User: How can a small protein grip a surface of loops and helices where leucines and prolines lie among acidic side chains and exposed backbone? The target is an arginine repressor from an unclassified Gemmatimonadota bacterium, possibly just one domain of it.

Target: MKAKRHAAILQLVRDHQIPNQERLRELLEKEGFEVTQATLSRDMRDLGLIKATADDGTHYYATQDDELLPAPQLAPLVPSLLLRSDSVGTFLVLRTPTGSASALAAALDHENWPEVIGSIAGDDTVLLICKNVPDRQKLARRIAELAGRGR

Starting 90-residue minibinder: GKVFVLNIYYRERGRNMTSQFVVYRDLEGKVAAYVAKKSPRMGRIIRRIYRRYPGPRVESDEELERIARRLAEAIEREDPSAVVRMVIAQ

Modelled complex:
């Protein structure tokens, strides 16, 4: 019964944005589990539930396993996601398939290369900003080398 | 290797939402992923579904494609409003 109750708690927390313990107890009751708040508090502690914050600032219960996915790796992504690049002054512009610019930008941020002051990602475009032309040229060379490795 | 970009279109509290779920092979040959522009609810769905795939190495692009398609189908099962359109990047 405890194992079934714990499974129900995990399912409810995964399926709903649950802001407080009384709401979780109510949902458990609808699933056929009658528990006191003291018992539920112990269950939540045993399961390692944490309070997370949504993008809009509201709080909800989550498991520790709901942590963010690891940062993406640049080397495996560049050969497939880089359709072309173009330079204008100290800017390097990368074009990608629809929906993948943010993944490439996140991977670049994770590399933390000093040539890149910052980046902006759209849906299919990454703008990379360098402080000077030599840095942009070095950045373009680094990216070109990664593009060649996957082919 | 190929990279699979799952563009997820769904409704959230009366608004149309788009998330990107990128699936690829990492440097060790294992399934790796990146998720952007997700609501907390869609993020939880994706993490739950994806957790079932951290395992041994993926040996081919065809195997990775099957995984990506199963992930897309699972998202659509979990959220009836969701439509997943997959882009395969070479």

Reply: It has to cover nonpolar groups without stranding polar ones away from water. All structures and binding outcomes here are predictions, with no affinity measurements behind them. Each trial makes replacements in the parent, the best binder so far.

User: The binder's helical Arg44 grazes the target's Arg14, and its loop residue Pro54 has no steady contact. Do R44D and P54A damage the interface?

Reply: No, they likely benefit binding, and this becomes the parent. Neither new residue holds a contact, but the pose shifts: binder Val5 moves from target Gly99 and Ser100 to Ala103, and binder Tyr34 gains target Leu77. Relief of charge repulsion is possible, though neither replacement is isolated.

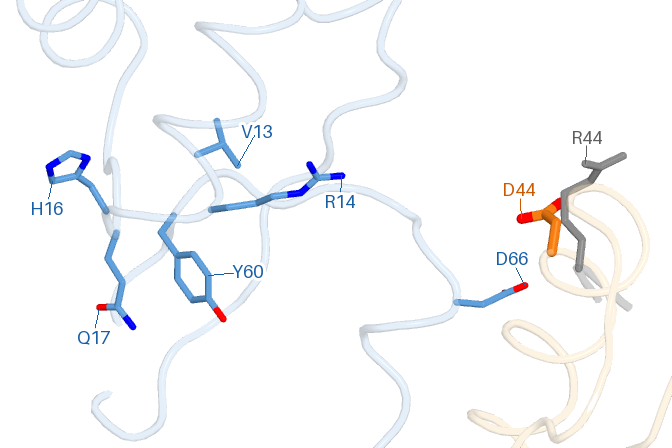
R44D near target Arg14 and Asp66, with the old side chain gray, the new one orange and target residues blue. Each close-up shows one of several predicted models, with close polar atoms joined by dashes; a bond that most other predictions lack is treated as absent in the text.

User: Binder Gln20, on a strand, hydrogen-bonds to target Gly99 and Ala103 and rests on Ser102. The binder's Leu27 lies against target Gln73 and Pro76, bonding to Gln73 through its own backbone. Are Q20S and L27F expected to increase affinity?

Reply: No; little change is expected, so the parent stays. Ser20 only skims Ser102, while Phe27 covers the target's Ala75 and Pro76. Added packing may offset the lost hydrogen bonds.

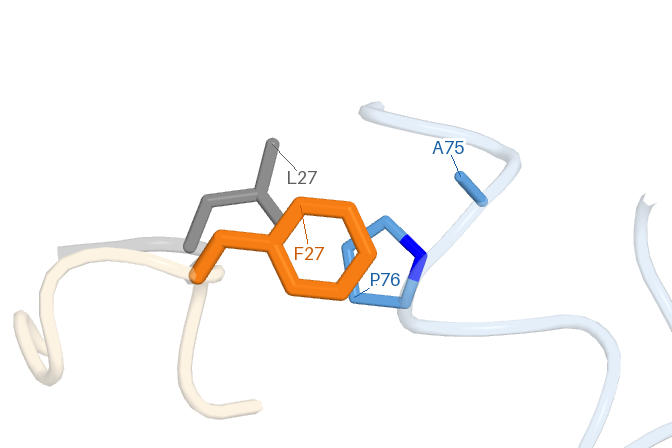
L27F beside target Ala75 and Pro76.

User: Binder Val22, on a strand, contacts target Ala103, and the helix's Arg47 contacts target Gln64 and Leu69. How would you categorise V22P with R47I?

Reply: Strongly affinity-reducing, by prediction. No reliable pose emerges. Proline removes a backbone hydrogen-bond donor and may disrupt the strand, while isoleucine lacks arginine's reach and charge. Either could be responsible.

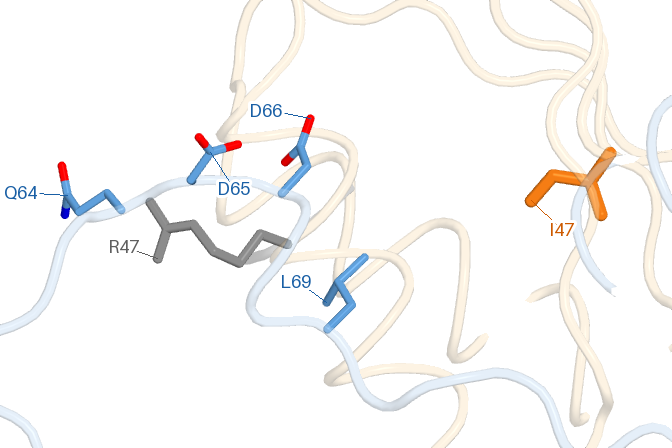
R47I laid onto the earlier pose, near target Gln64, Asp66 and Leu69.

User: The binder's strand residue Tyr34 touches target Pro72, Leu77 and Ala107 and hydrogen-bonds to the Ala103 backbone. Its helical Gly43 has no steady contact. Is binding worse or better with Y34I and G43Y?

Reply: Much worse, as modelled. In a shifted pose, Ile34 meets target Pro72, Ala106 and Ala107 but lacks the hydrogen bond and the Leu77 contact. Tyr43 reaches target Leu68 and Leu69, apparently without compensating; its bulk may itself displace the binder.

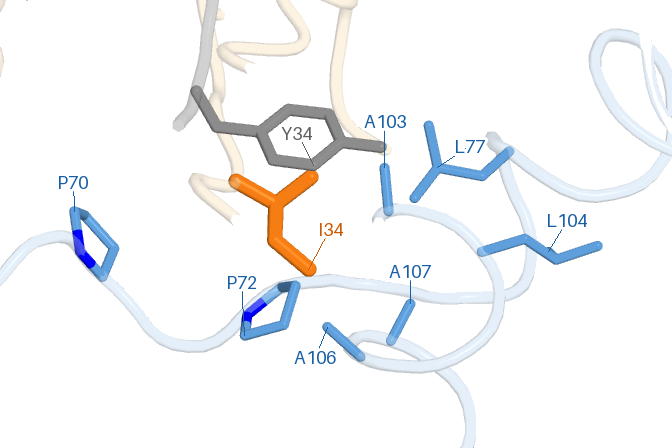
Y34I among target Pro72, Leu77, Ala103 and Ala107.

User: Binder Val5, on the first strand, sits against target Ala103. Binder Asp26 brushes target Gln73 and Pro76, and Lys38 has no steady partner. Would a variant with V5E, D26M and K38M outcompete the parent?

Reply: No, it is predicted to lose badly, with no dependable pose. Forcing a carboxylate into a packed, uncharged spot is a plausible cause, though the methionines may contribute.

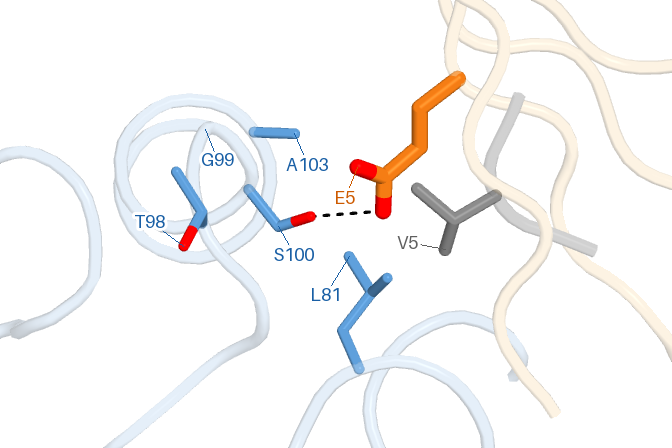
V5E near target Leu81, Gly99, Ser100 and Ala103.

User: Binder Gln20 still bonds to the backbone of target Gly99 and Ala103 and touches Ser102, while binder Asp44 and Met86 lack steady contacts. Do Q20H, D44R and M86L harm the interface?

Reply: No, binding likely benefits, and all three enter the parent. His20 lies against Ser102, Arg44 grazes target Thr53, and Leu86 holds no contact. These contacts don't explain the gain, but arginine's return suggests that Asp44 was not essential.

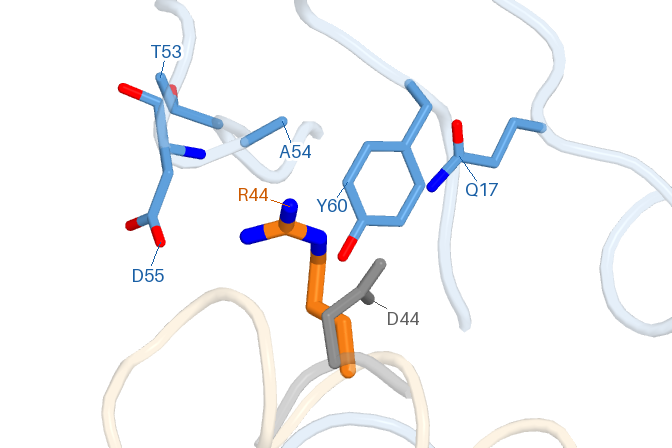
D44R near target Thr53, Asp55 and Tyr60.

User: In the binder's loops, Lys2 skims target Ser80 and Lys37 has no steady contact. Should K2P with K37S raise affinity?

Reply: No; essentially no change is expected, and the parent stands. Pro2 still skims Ser80, and Ser37 finds no partner. Both lysines seem peripheral in this pose.

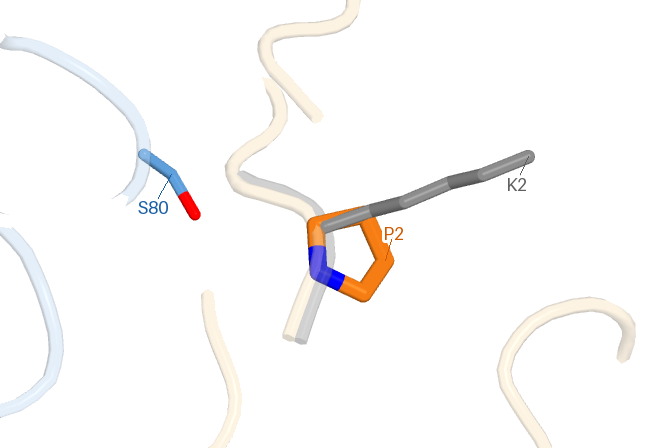
K2P beside target Ser80.

User: Neither Glu12 on the binder's first strand nor Arg41 on its helix steadily touches the target. Which category fits E12K with R41K?

Reply: Affinity-reducing, in the prediction. Neither lysine engages the target, yet the pose moves and binder Asn7 loses its hydrogen bond to target Gly99. The cause is unclear and presumably indirect.

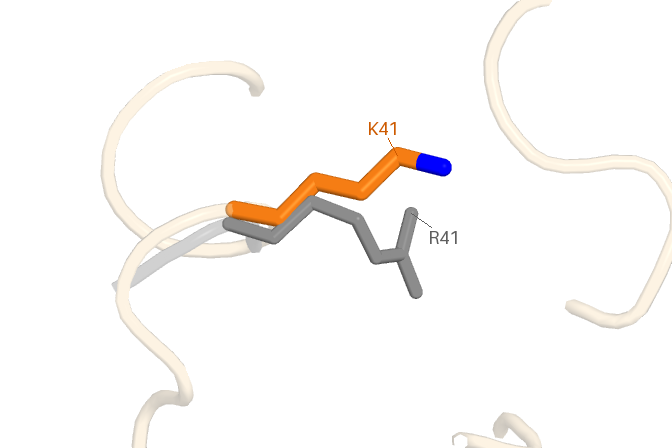
R41K, with no target residue close enough to draw.

User: Binder Arg41 and Arg51, both helical, have no lasting contacts in this parent. Is binding worse or better with R41N and R51E?

Reply: Predicted to be worse. Neither new residue makes contact, and binder Asn7 again loses target Gly99. Removing positive charge may suit the target's acidic Asp65 to Glu67 stretch poorly, but no direct contact shows this.

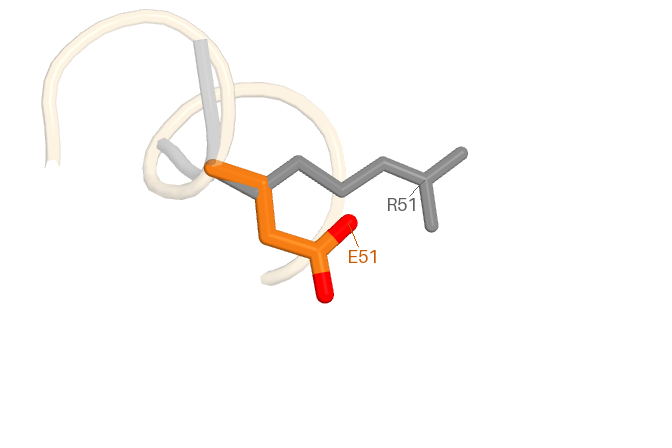
R51E, with no target residue within drawing range.

User: Binder Val5 rests on target Ala103, and binder Lys37 remains without a partner. Would V5I with K37S outcompete the parent?

Reply: Yes, the prediction says it would, making it the new parent. The pose shifts, Ile5 nestles against target Pro97, Gly99 and Ser100, and binder Asn7 now bonds to the backbone of target Thr98. Ser37 just brushes target Asp55. Isoleucine's extra carbon may fit this loop better. K37S made little difference alongside K2P, which points toward V5I without isolating it.

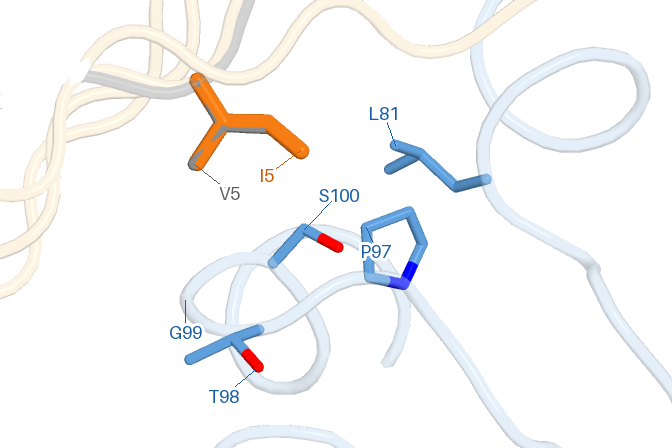
V5I beside target Pro97, Gly99 and Ser100.

User: Binder Leu27 lies on target Gln73 and Pro76, with its backbone bonded to Gln73, and binder Ser37 grazes target Asp55. Do L27E and S37K damage the interface?

Reply: Yes, binding likely suffers. Glu27 keeps only Pro76, Lys37 has no steady contact, and binder Ile5 slips off target Pro97 and Gly99. Since phenylalanine was tolerated at 27, this spot may prefer nonpolar cover, although restoring Lys37 could also matter.

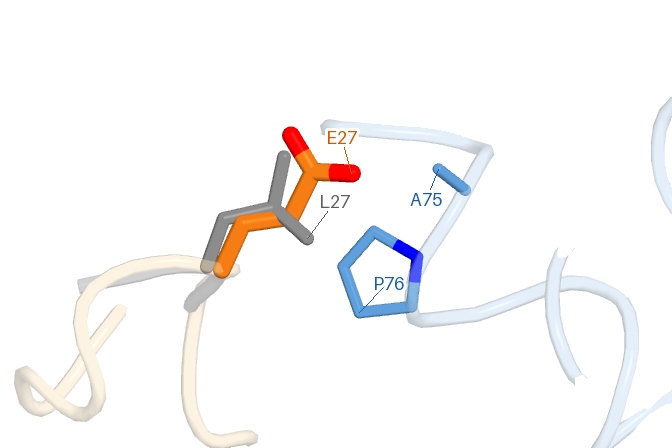
L27E beside target Ala75 and Pro76.

User: Binder Asp26 skims target Gln73 and Pro76, and binder Tyr50 contacts target Leu69. Binder Arg51 now leans on target Asp65 and bonds to its backbone. Are D26N, Y50R and R51W expected to increase affinity?

Reply: No; a decrease is expected. Asn26 and Arg50 keep much the same contacts, but Trp51 lets go of Asp65. Losing that polar link may matter, as may replacing the aromatic ring over Leu69.

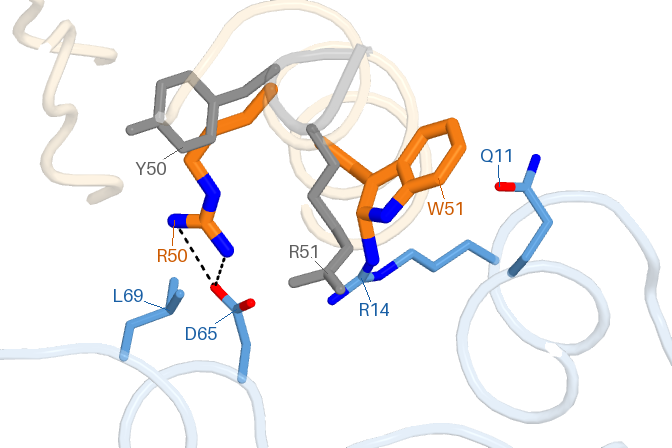
R51W and Y50R near target Asp65 and Leu69.

User: The binder's strand residue Tyr24 covers target Pro72, Pro76 and Leu77 and hydrogen-bonds to the Gln73 backbone, while binder Arg51 holds target Asp65. How would you categorise Y24V with R51M?

Reply: Sharply affinity-reducing, as computed. Val24 only grazes Pro76, and Met51 only grazes target Leu69. The pose shifts, and the binder's first strand loses contacts with target Leu77 and Pro97. Valine is probably too short to replace the ring and cannot supply the hydroxyl's bond, though Arg51 is lost too.

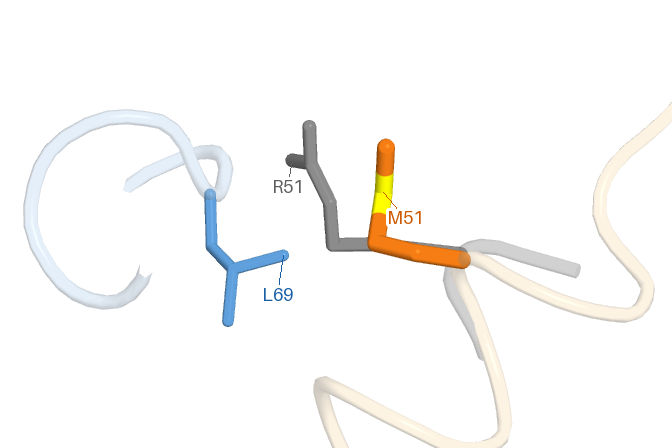
R51M near target Leu69.

User: Binder Ile5 fits against target Pro97, Gly99 and Ser100, and Ala89, on the binder's last strand, touches target Ser80. Is binding worse or better with I5D and A89L?

Reply: Far worse, in the model. Asp5 hardly reaches target Thr98 and Ser100, and binder Asn7 loses its bond to Thr98. Leu89 gains Pro97 and a backbone bond to Ser80. Together with V5E, this suggests that position 5 tolerates acids poorly, although neither was tried alone.

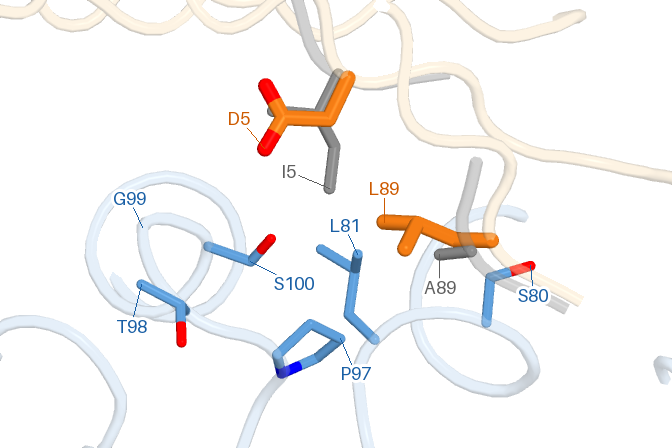
I5D and A89L near target Ser80, Pro97 and Ser100.

User: Binder Ser37 brushes target Asp55, and binder Ala89 sits on target Ser80. Would S37A with A89I outcompete the parent?

Reply: No, it would plausibly lose, going by the prediction. Ala37 bonds to Asp55 through its backbone and Ile89 adds target Pro97, but binder Ile5 loses Gly99 and Asn7 loses Thr98. As with leucine, bulk at 89 may crowd the neighbouring contacts with this target loop.

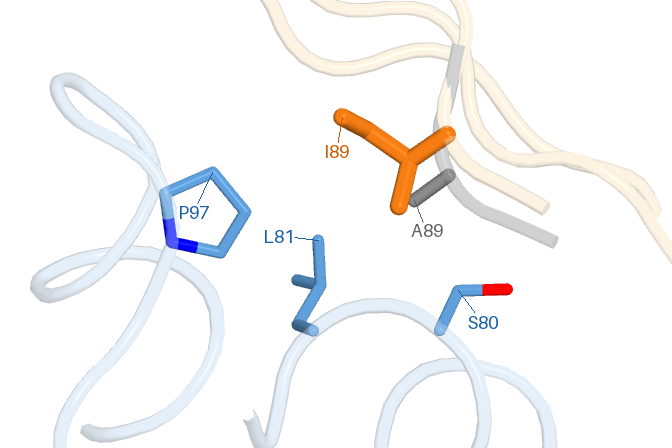
A89I near target Ser80, Leu81 and Pro97.

User: Binder Tyr24 still spans target Pro72, Pro76 and Leu77 and bonds to Gln73, with binder Arg51 on target Asp65. Do Y24N and R51H damage the interface?

Reply: Yes, binding likely suffers severely. Asn24 scarcely touches Pro76, His51 has no steady contact, and the binder's first strand again slips. A small polar residue seems no better than valine at 24. The variant that lost Arg51 but kept Tyr24 fell less far, which implicates the tyrosine.

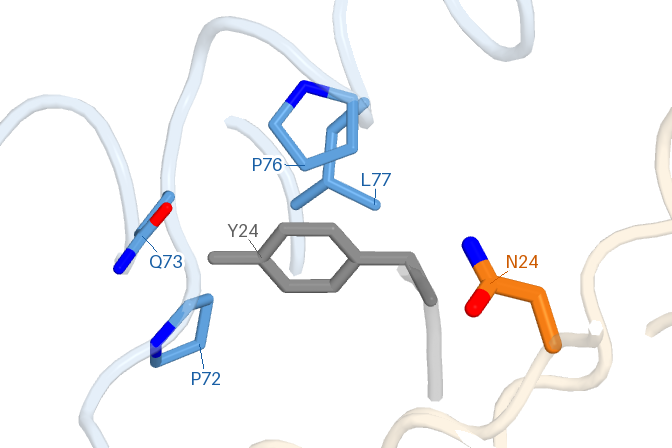
Y24N among target Pro72, Gln73, Pro76 and Leu77.

User: The binder's helical Arg48 has no steady contact, and its strand residue Val87 skims target Pro97. Should R48K with V87L increase affinity?

Reply: No; about the same affinity is expected, so the parent stays. Lys48 remains unengaged, and Leu87 meets target Thr98. Both conservative replacements seem to lie at the interface's margins.

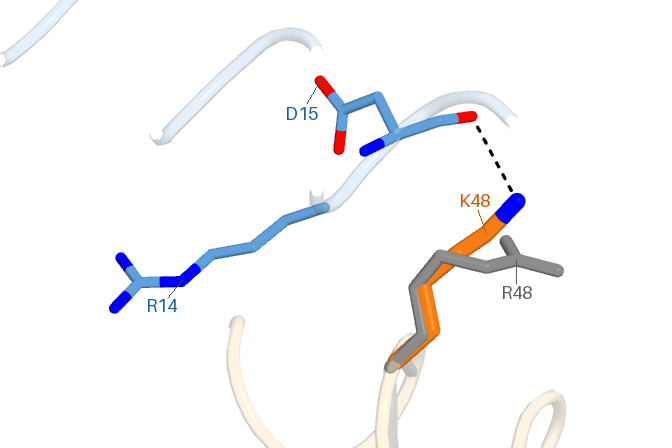
R48K near target Arg14 and Asp15.

User: Which design is best overall, and what does this target want?

Reply: The parent from trial 10, which is predicted to bind far better than the start, with a confidently modelled interface. It carries V5I, Q20H, K37S, P54A and M86L, with position 44 back to arginine.

Final sequence: GKVFILNIYYRERGRNMTSHFVVYRDLEGKVAAYVASKSPRMGRIIRRIYRRYAGPRVESDEELERIARRLAEAIEREDPSAVVRLVIAQ

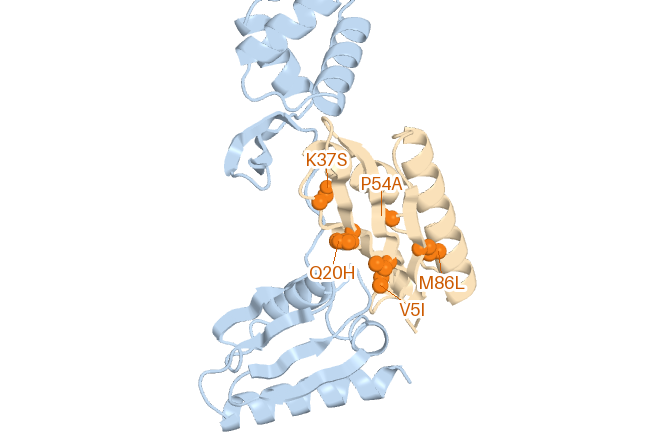
The final complex, with the target pale blue, the binder pale orange and side chains that differ from the start as orange spheres.

The predictions favor a largely nonpolar sheet face with hydrogen bonds to the target's backbone. Binder Tyr24 and Tyr34 supply aromatic cover from target Pro72 to Leu77, with Tyr34 also reaching Ala103 and Ala106. Position 5 suits a branched hydrophobe such as isoleucine against target Pro97 to Ser100, supported by binder Val3, Val22 and Asn7. Position 27 suits nonpolar cover for target Pro76, and a small residue at 89 accompanies the binder's backbone bonds to target Ser80. On the binder's helix, the predictions favor Arg47 and Arg51 by target Asp65 and Asp66, and Tyr50 over Leu69.

They disfavor acids at 5 or 27, smaller residues at 24 or 34, proline at 22, bulk at 89 and loss of those helical arginines. Because the replacements came in groups, each preference remains an inference.